# Substitutions in a minibinder against an archaeal LRR domain protein

The target was an archaeal disease resistance R13L4/SHOC-2-like LRR domain-containing protein.

Target sequence: MIESLEGLILRKNKLSKLPDSIGKLTHLKVLSVGDNNLEKIPNSIQNLINLRVLNISENPIYYMPEAVYSLPNLSEINVKGLILIEPIISKNNFRNKDIVIL

Starting binder sequence: DEESIEEIIEFLQELGLDPSKLVMVVIEDGEPKVYSLTDDGDLVEVPDLTATLEYDEEDGTYYLEFEDDDGDVFRTTIDEEELDSGIILFLN

Structure prediction before any mutation:
Amino acid sequence: MIESLEGLILRKNKLSKLPDSIGKLTHLKVLSVGDNNLEKIPNSIQNLINLRVLNISENPIYYMPEAVYSLPNLSEINVKGLILIEPIISKNNFRNKDIVIL
Amino acid sequence: DEESIEEIIEFLQELGLDPSKLVMVVIEDGEPKVYSLTDDGDLVEVPDLTATLEYDEEDGTYYLEFEDDDGDVFRTTIDEEELDSGIILFLN
Repeated sequence: MIESLEGLILRKNKLSKLPDSIGKLTHLKVLSVGDNNLEKIPNSIQNLINLRVLNISENPIYYMPEAVYSLPNLSEINVKGLILIEPIISKNNFRNKDIVIL
Repeated sequence: DEESIEEIIEFLQELGLDPSKLVMVVIEDGEPKVYSLTDDGDLVEVPDLTATLEYDEEDGTYYLEFEDDDGDVFRTTIDEEELDSGIILFLN
């Protein structure tokens, strides 16, 4: 039996939106939504205080919300293939300065 | 626990996704095991899917790798204290 559910991987599901209810999954340590049609990440993601790995690769996301930068335990983020208007994603933008940016 | 599973199922249904495609990797006795969700909401082990847990002596950390049936590879790091944690993988 599972002691806790800490990972959610939704790759290649043609998702166009993550509902605000994602912020209710506060036990998540891994969230992967790569290869979807997401244009933005909801601010409620800031409630995922245990999140360590975020994969948002290959989505038409043009803006990285402050909520992602403020995640206290995020140690790996995959941003490959994003369509960002922001010029540079830097480790210095994140709360965890040792973050691995892929 | 069971409450976390129910919250994830409700979230997947809100997205219009089929919860029966949910696949979960759990570390039991140091070995990764793959489970899926039945139509009744029960978890059933899926032995044909592969997951590996590798220890990196250079970093002193564990790496969990799961390859889905499309050949996509998922990789994360796991602390020794977190080896009992469930990881939810969704196959489309």

All structures and effects described here were predicted by computation, and none was measured in the laboratory.

## The acidic loop and first helix

In the D79E mutant, the predicted bond with the target was about as strong as in the starting design, which remained the lead. Binder loop residue D79 had formed a salt bridge with target R52, whereas the longer glutamate found no stable partner. Binder D72 and F74 also lost contacts, suggesting that these interactions contributed little.

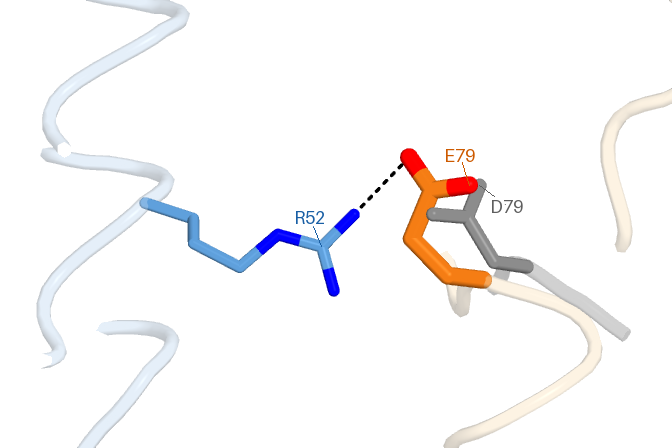
Binder D79E near target R52, with the old binder overlaid on the new pose (old side chain gray, new side chain orange, target residues blue). In every panel, a dashed line is a polar contact in that particular model; the text follows the consensus of the predictions, so the two can differ.

Combining F11N, D79Q and D84K gave a loss in predicted affinity, and the mutant was dropped. In the binder's first helix, F11 had nestled among target L8, P19, S21, I22 and L25, while binder D79 had paired with target R52 and binder D84 had no regular partner. The mutant could not be placed reliably. Exchanging a well-packed aromatic ring for a small polar amide was a plausible cause, though it was not tested alone.

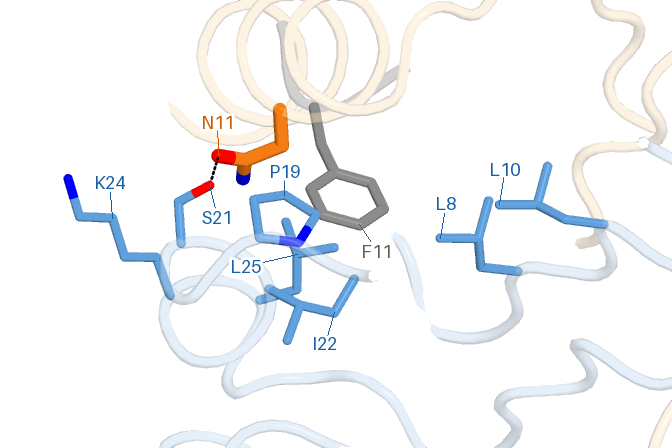
Binder F11N with target L8, L10, P19, S21, I22, K24 and L25.

## The binder's N-terminus and first strand

The modelled interaction of the S4H, M24L and N92K mutant kept roughly the strength of the current lead, which was retained. Binder position 4 moved from target L5 to H27, and in the first strand binder L24 held target I2 but lost L5. The binder's terminal residue stayed peripheral, grazing target N13 instead of R11.

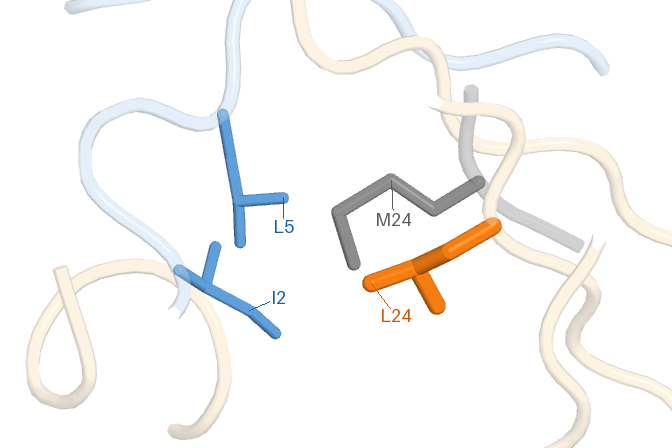
Binder M24L beside target I2 and L5.

Against the current lead, S4E was predicted to leave binding essentially unchanged, and it was not adopted. The serine had rested against target L5, and the glutamate added hydrogen bonds to target S4, H27 and the L5 backbone. Elsewhere, binder V26 reached target I2 and binder D79 lost its salt bridge. The new polar bonds may only have repaid the cost of shedding water.

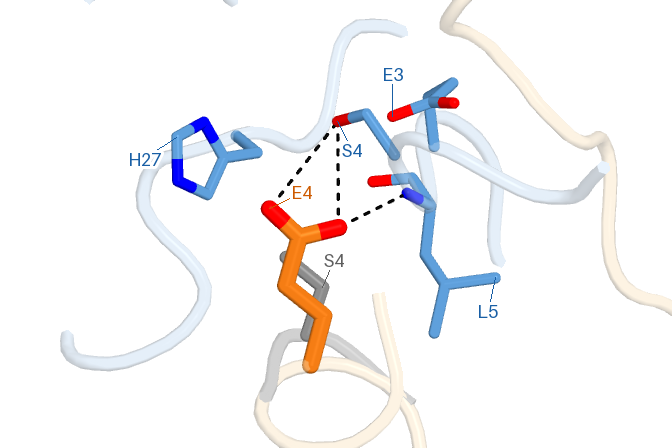
Binder S4E with target E3, S4, L5 and H27.

In the mutant carrying D1S, M24Y and E28R, the predicted interaction was strengthened, and all three substitutions were carried forward. Binder Y24 gave up the methionine's packing against target I2 and L5, while binder S1 and R28 only brushed the target's N-terminal segment. The binder shifted, bringing its Y35 against target I2 and its T77 into hydrogen bonds with target R11, as its L17, D72 and F74 lost contacts. The benefit may have come from this repositioning, but no single substitution could be credited.

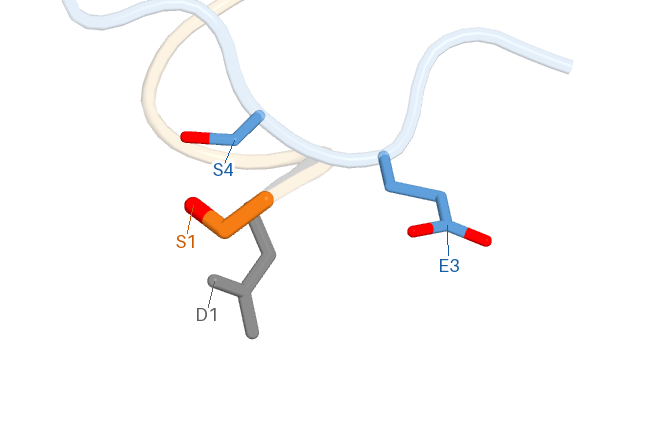
Binder D1S near target E3 and S4.

## The C-terminal strand

In the L89I mutant, the computed bond with the target was stronger than in the current lead, which it replaced. Binder L89, in the seventh strand, had touched target L10 and hydrogen-bonded to target I9 and N13, whereas the isoleucine only skimmed I9. These local contacts did not explain the gain. Isoleucine's preference for β-strands may have helped, as may new hydrogen bonds from binder E2 and E3 to target S4 and L5.

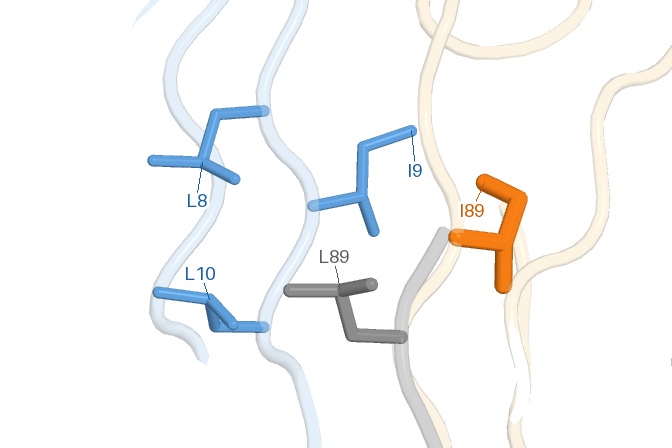
Binder L89I alongside target L8, I9 and L10.

The I87E substitution, in the same strand, brought a loss in predicted affinity and was discarded. The isoleucine had lain loosely near target L5, G7 and I9. The glutamate instead met target S4 in a shifted pose, and the hydrogen bonds from binder E2 and E3 disappeared. A carboxylate was probably a poor match for this largely nonpolar stretch.

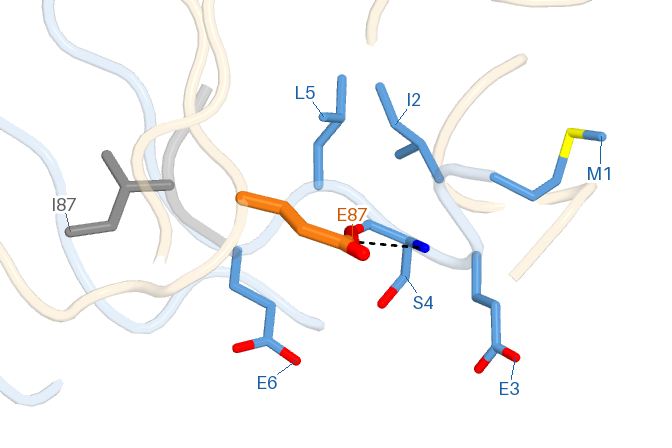
Binder I87E with target M1 through E6, the old binder overlaid on the new pose.

## The first helix and interface loops

The modelled interaction of the L15P mutant lost much of its strength against the current lead, which was kept. Binder L15 had packed from the first helix against target L15 and P19, and no dependable pose emerged with proline. Proline lacks the amide hydrogen needed for helical hydrogen bonding, so it probably disturbed the helix as well as removing hydrophobic contact.

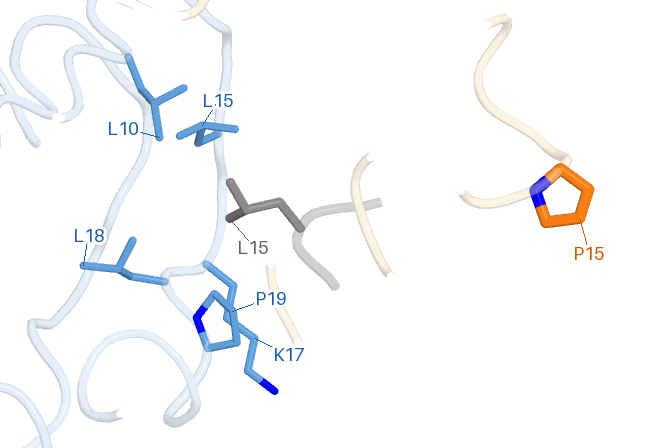
Binder L15P overlaid on the earlier design's pose, with target L10, L15, K17, L18 and P19.

Against the current lead, E3F, R28I and G86Y together were predicted to make a far poorer binder, and none was kept. Binder F3 lay against target L5 and L25 but lacked the glutamate's hydrogen bonds to the target L5 and H27 backbones. Binder I28 lost a marginal contact, while binder Y86 engaged target I2, S4, L5 and E6 where glycine had made only slight contact. The pose shifted and binder E2 and T77 each lost a hydrogen bond, so the added bulk may have displaced a better arrangement.

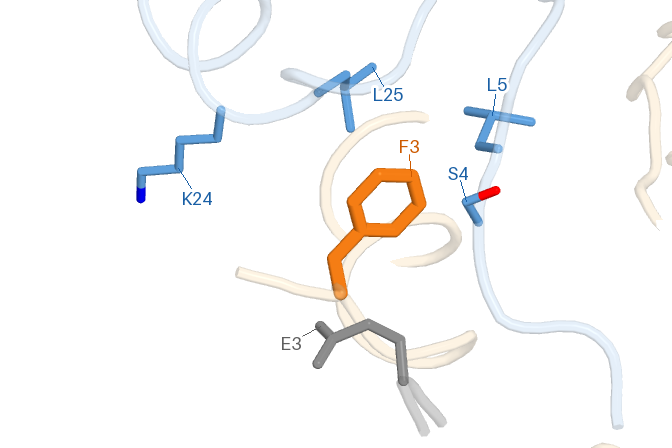
Binder E3F with target S4, L5, K24 and L25, the old binder overlaid on the new pose.

In the E82L mutant, the predicted interaction was strengthened, making it the new lead. The loop glutamate had formed a salt bridge with target R11 and hydrogen bonds with target S32 and N55. As the binder moved, the leucine settled against target E6, G7 and V30, and binder E14, L17 and V26 gained packing against target P19, L10 and E3, respectively. This fit apparently outweighed the lost polar bonds, which included some from binder E2 and E3.

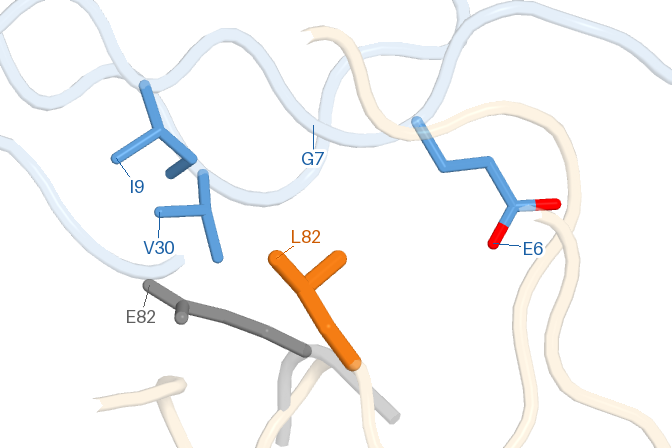
Binder E82L with target E6, G7, I9 and V30, the old binder overlaid on the new pose.

In the I8V mutant, the modelled bond was about as strong as in the current lead, which stayed in place. Both side chains reached target L5 from the first helix, while target M1 gained a contact with binder I5 and lost one with binder Y35. The smaller hydrophobic residue seemed sufficient here.

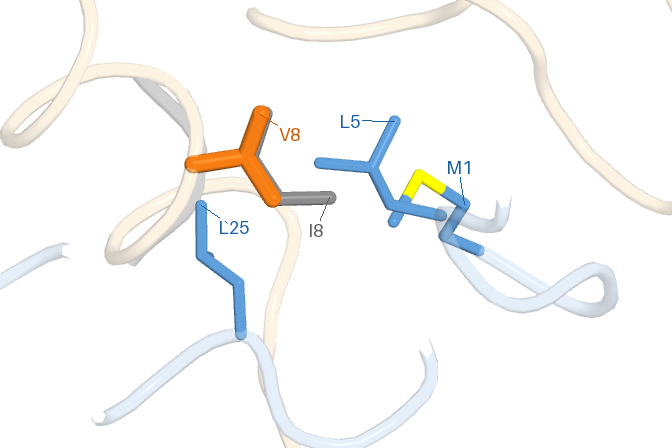
Binder I8V near target M1, L5 and L25.

## The third strand and acidic loop

The combination of L43R, E81Q and L82I gave a large loss in predicted affinity and was rejected. Binder position 43, in the third strand, traded packing against target M1 for a hydrogen bond to its backbone and a salt bridge with target E3. Binder Q81 lost the glutamate's packing against target V30 and R52 and its salt bridge with the latter, while binder I82 kept the leucine's partners. Binder Y35 also left target M1. Reduced packing around target M1 and V30 was a possible cause, but the three effects could not be separated.

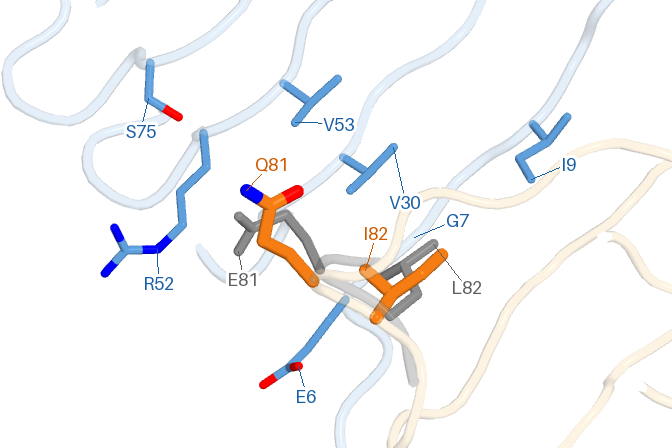
Binder L82I and E81Q with target E6, G7, I9, V30, R52, V53 and S75.

The computed interaction of the L43Y mutant roughly matched the strength of the current lead, so leucine was retained. Tyrosine covered target M1 as leucine had, suggesting that either an aromatic or an aliphatic surface could serve against this methionine.

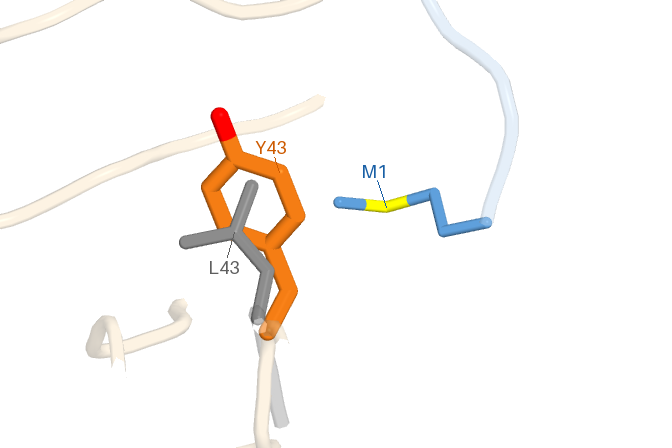
Binder L43Y beside target M1.

Against the current lead, D79M, L82K and F90Y were predicted to yield a much poorer binder, and they were set aside. Binder position 79 moved from target V30 to R52, and binder K82 lost the leucine's hold on target E6, G7 and V30. Binder F90 had packed against target I9, whereas the tyrosine bonded to its backbone and touched target L10 and N13 in a shifted pose. Placing a charge at the leucine's packing site may have contributed, although L82K was not examined alone.

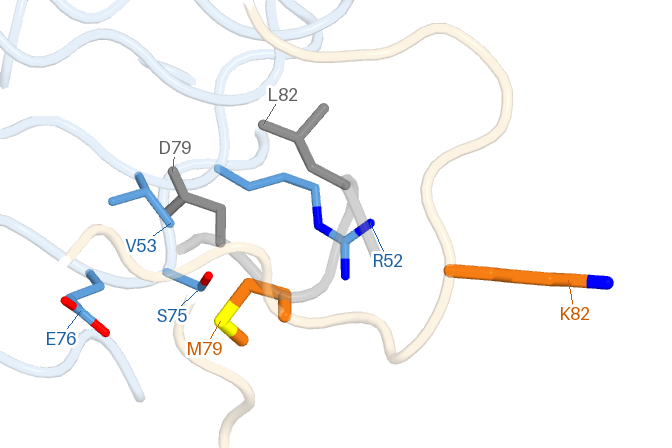
Binder D79M and L82K with target R52, V53, S75 and E76, the old binder overlaid on the new pose.

In the D84T mutant, the predicted interaction was weakened, and aspartate was kept. Both loop residues only grazed target E6, with threonine also brushing target K29, and binder Y35 lost its contact with target M1. These small changes did not clearly explain the result, though aspartate may have supported the loop's shape.

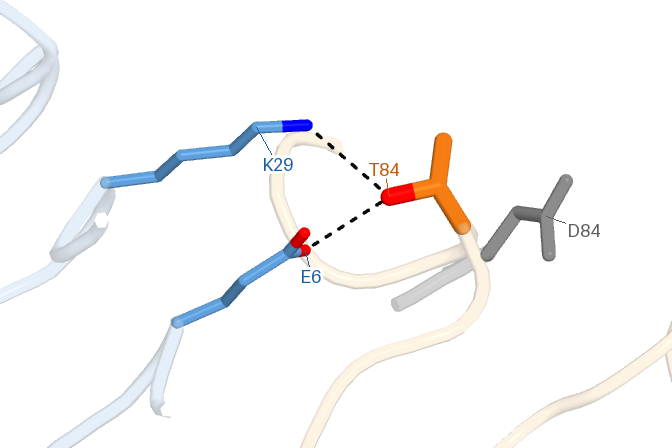
Binder D84T near target E6 and K29.

## The edge around target H27

In the E2Q mutant, the expected bond with the target was about as strong as in the current lead, which was unchanged. Either residue in this binder loop made only glancing contact with target H27, so the charge appeared to matter little.

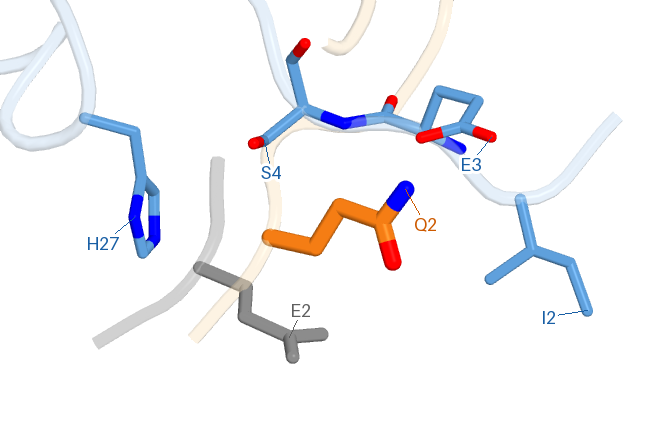
Binder E2Q with target I2, E3, S4 and H27.

The E3D substitution gave approximate parity in predicted affinity and was not carried forward. Aspartate preserved the glutamate's hydrogen bond to the target L5 backbone and also leaned against target H27. Either acidic side chain seemed able to fill this role.

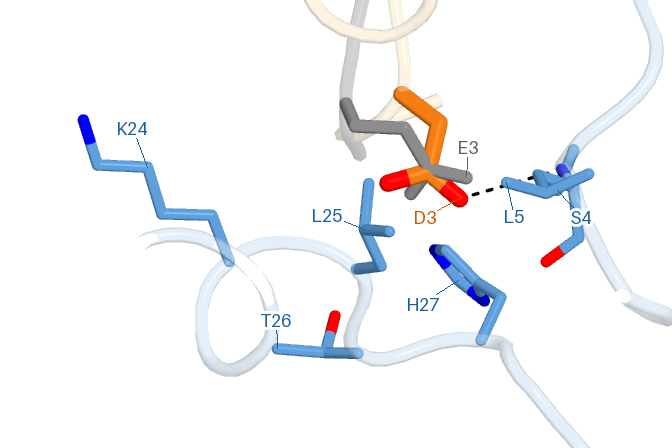
Binder E3D with target S4, L5 and K24 through H27.

## The patch around target V30

The modelled interaction of the E81L mutant stayed close in strength to that of the current lead, which was retained. Leucine kept the loop's packing against target V30 and R52 but could not form the salt bridge with the arginine. The charge pair was apparently dispensable, or else nonpolar contact compensated for it.

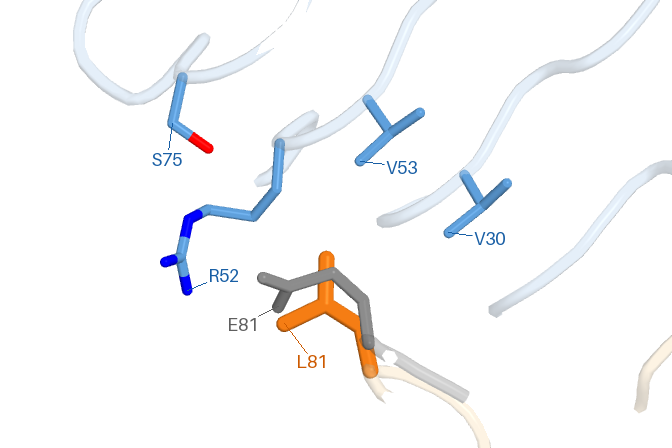
Binder E81L with target V30, R52, V53 and S75.

Against the current lead, D79L was predicted to leave binding much the same, and it was not adopted. The aspartate had touched target V30 while lying near the like charge of target E76. Leucine removed that apposition and reached target V53 as well, but binder E81 lost its salt bridge with target R52. These changes may have been minor or may have cancelled out.

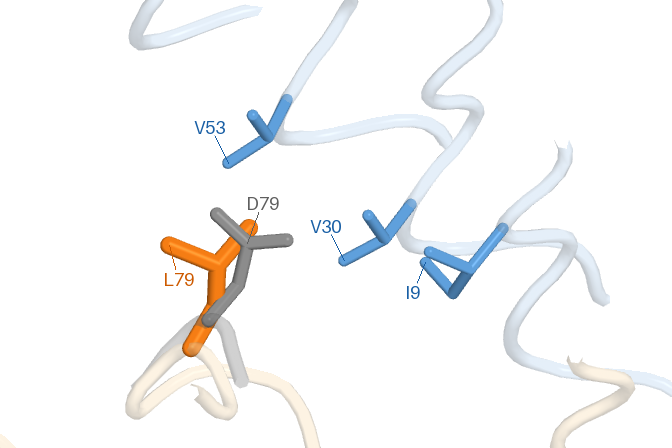
Binder D79L with target I9, V30 and V53.

## The assembled interface

The best design carried D1S, M24Y, E28R, E82L and L89I. It was predicted to bind far better than the starting design, and its interface was modelled with confidence.

Final binder sequence: SEESIEEIIEFLQELGLDPSKLVYVVIRDGEPKVYSLTDDGDLVEVPDLTATLEYDEEDGTYYLEFEDDDGDVFRTTIDEELLDSGIIIFLN

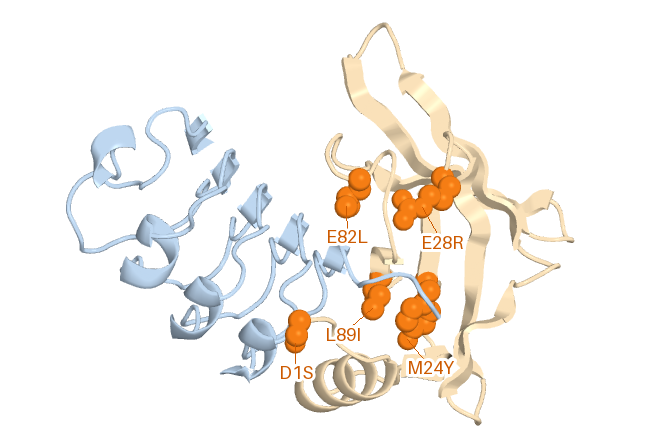
The final complex, with the target pale blue, the binder pale orange and the side chains that differ from the start shown as orange spheres.

The predictions favored a binder whose strand from I87 to L91 paired through backbone hydrogen bonds with target S4, E6, G7 and I9. Hydrophobic, β-branched side chains suited this strand, with isoleucine preferred over glutamate at 87 and over leucine at 89. Beside it, the binder's first helix presented an aromatic F11 and an aliphatic L15 to the nonpolar surface around target P19, and either isoleucine or valine at position 8 to target L5.

In the loop before the paired strand, the predictions favored leucine at binder position 82, against target E6, G7 and V30, and aspartate over threonine at binder position 84. Target M1 was covered by binder Y35 and by leucine or tyrosine at binder position 43. Binder positions 2, 3, 4, 79 and 81 tolerated the single substitutions tried, and neither extra hydrogen bonds from position 4 nor salt bridges to target R52 offered a clear predicted advantage.

The clearest choices to avoid in the binder were proline at 15 and a negative charge at 87. A polar residue at 11, positive charges at 43 or 82, and bulky aromatics at 3 and 86 also accompanied predicted losses, but only in combination with other substitutions, so their individual effects remained uncertain.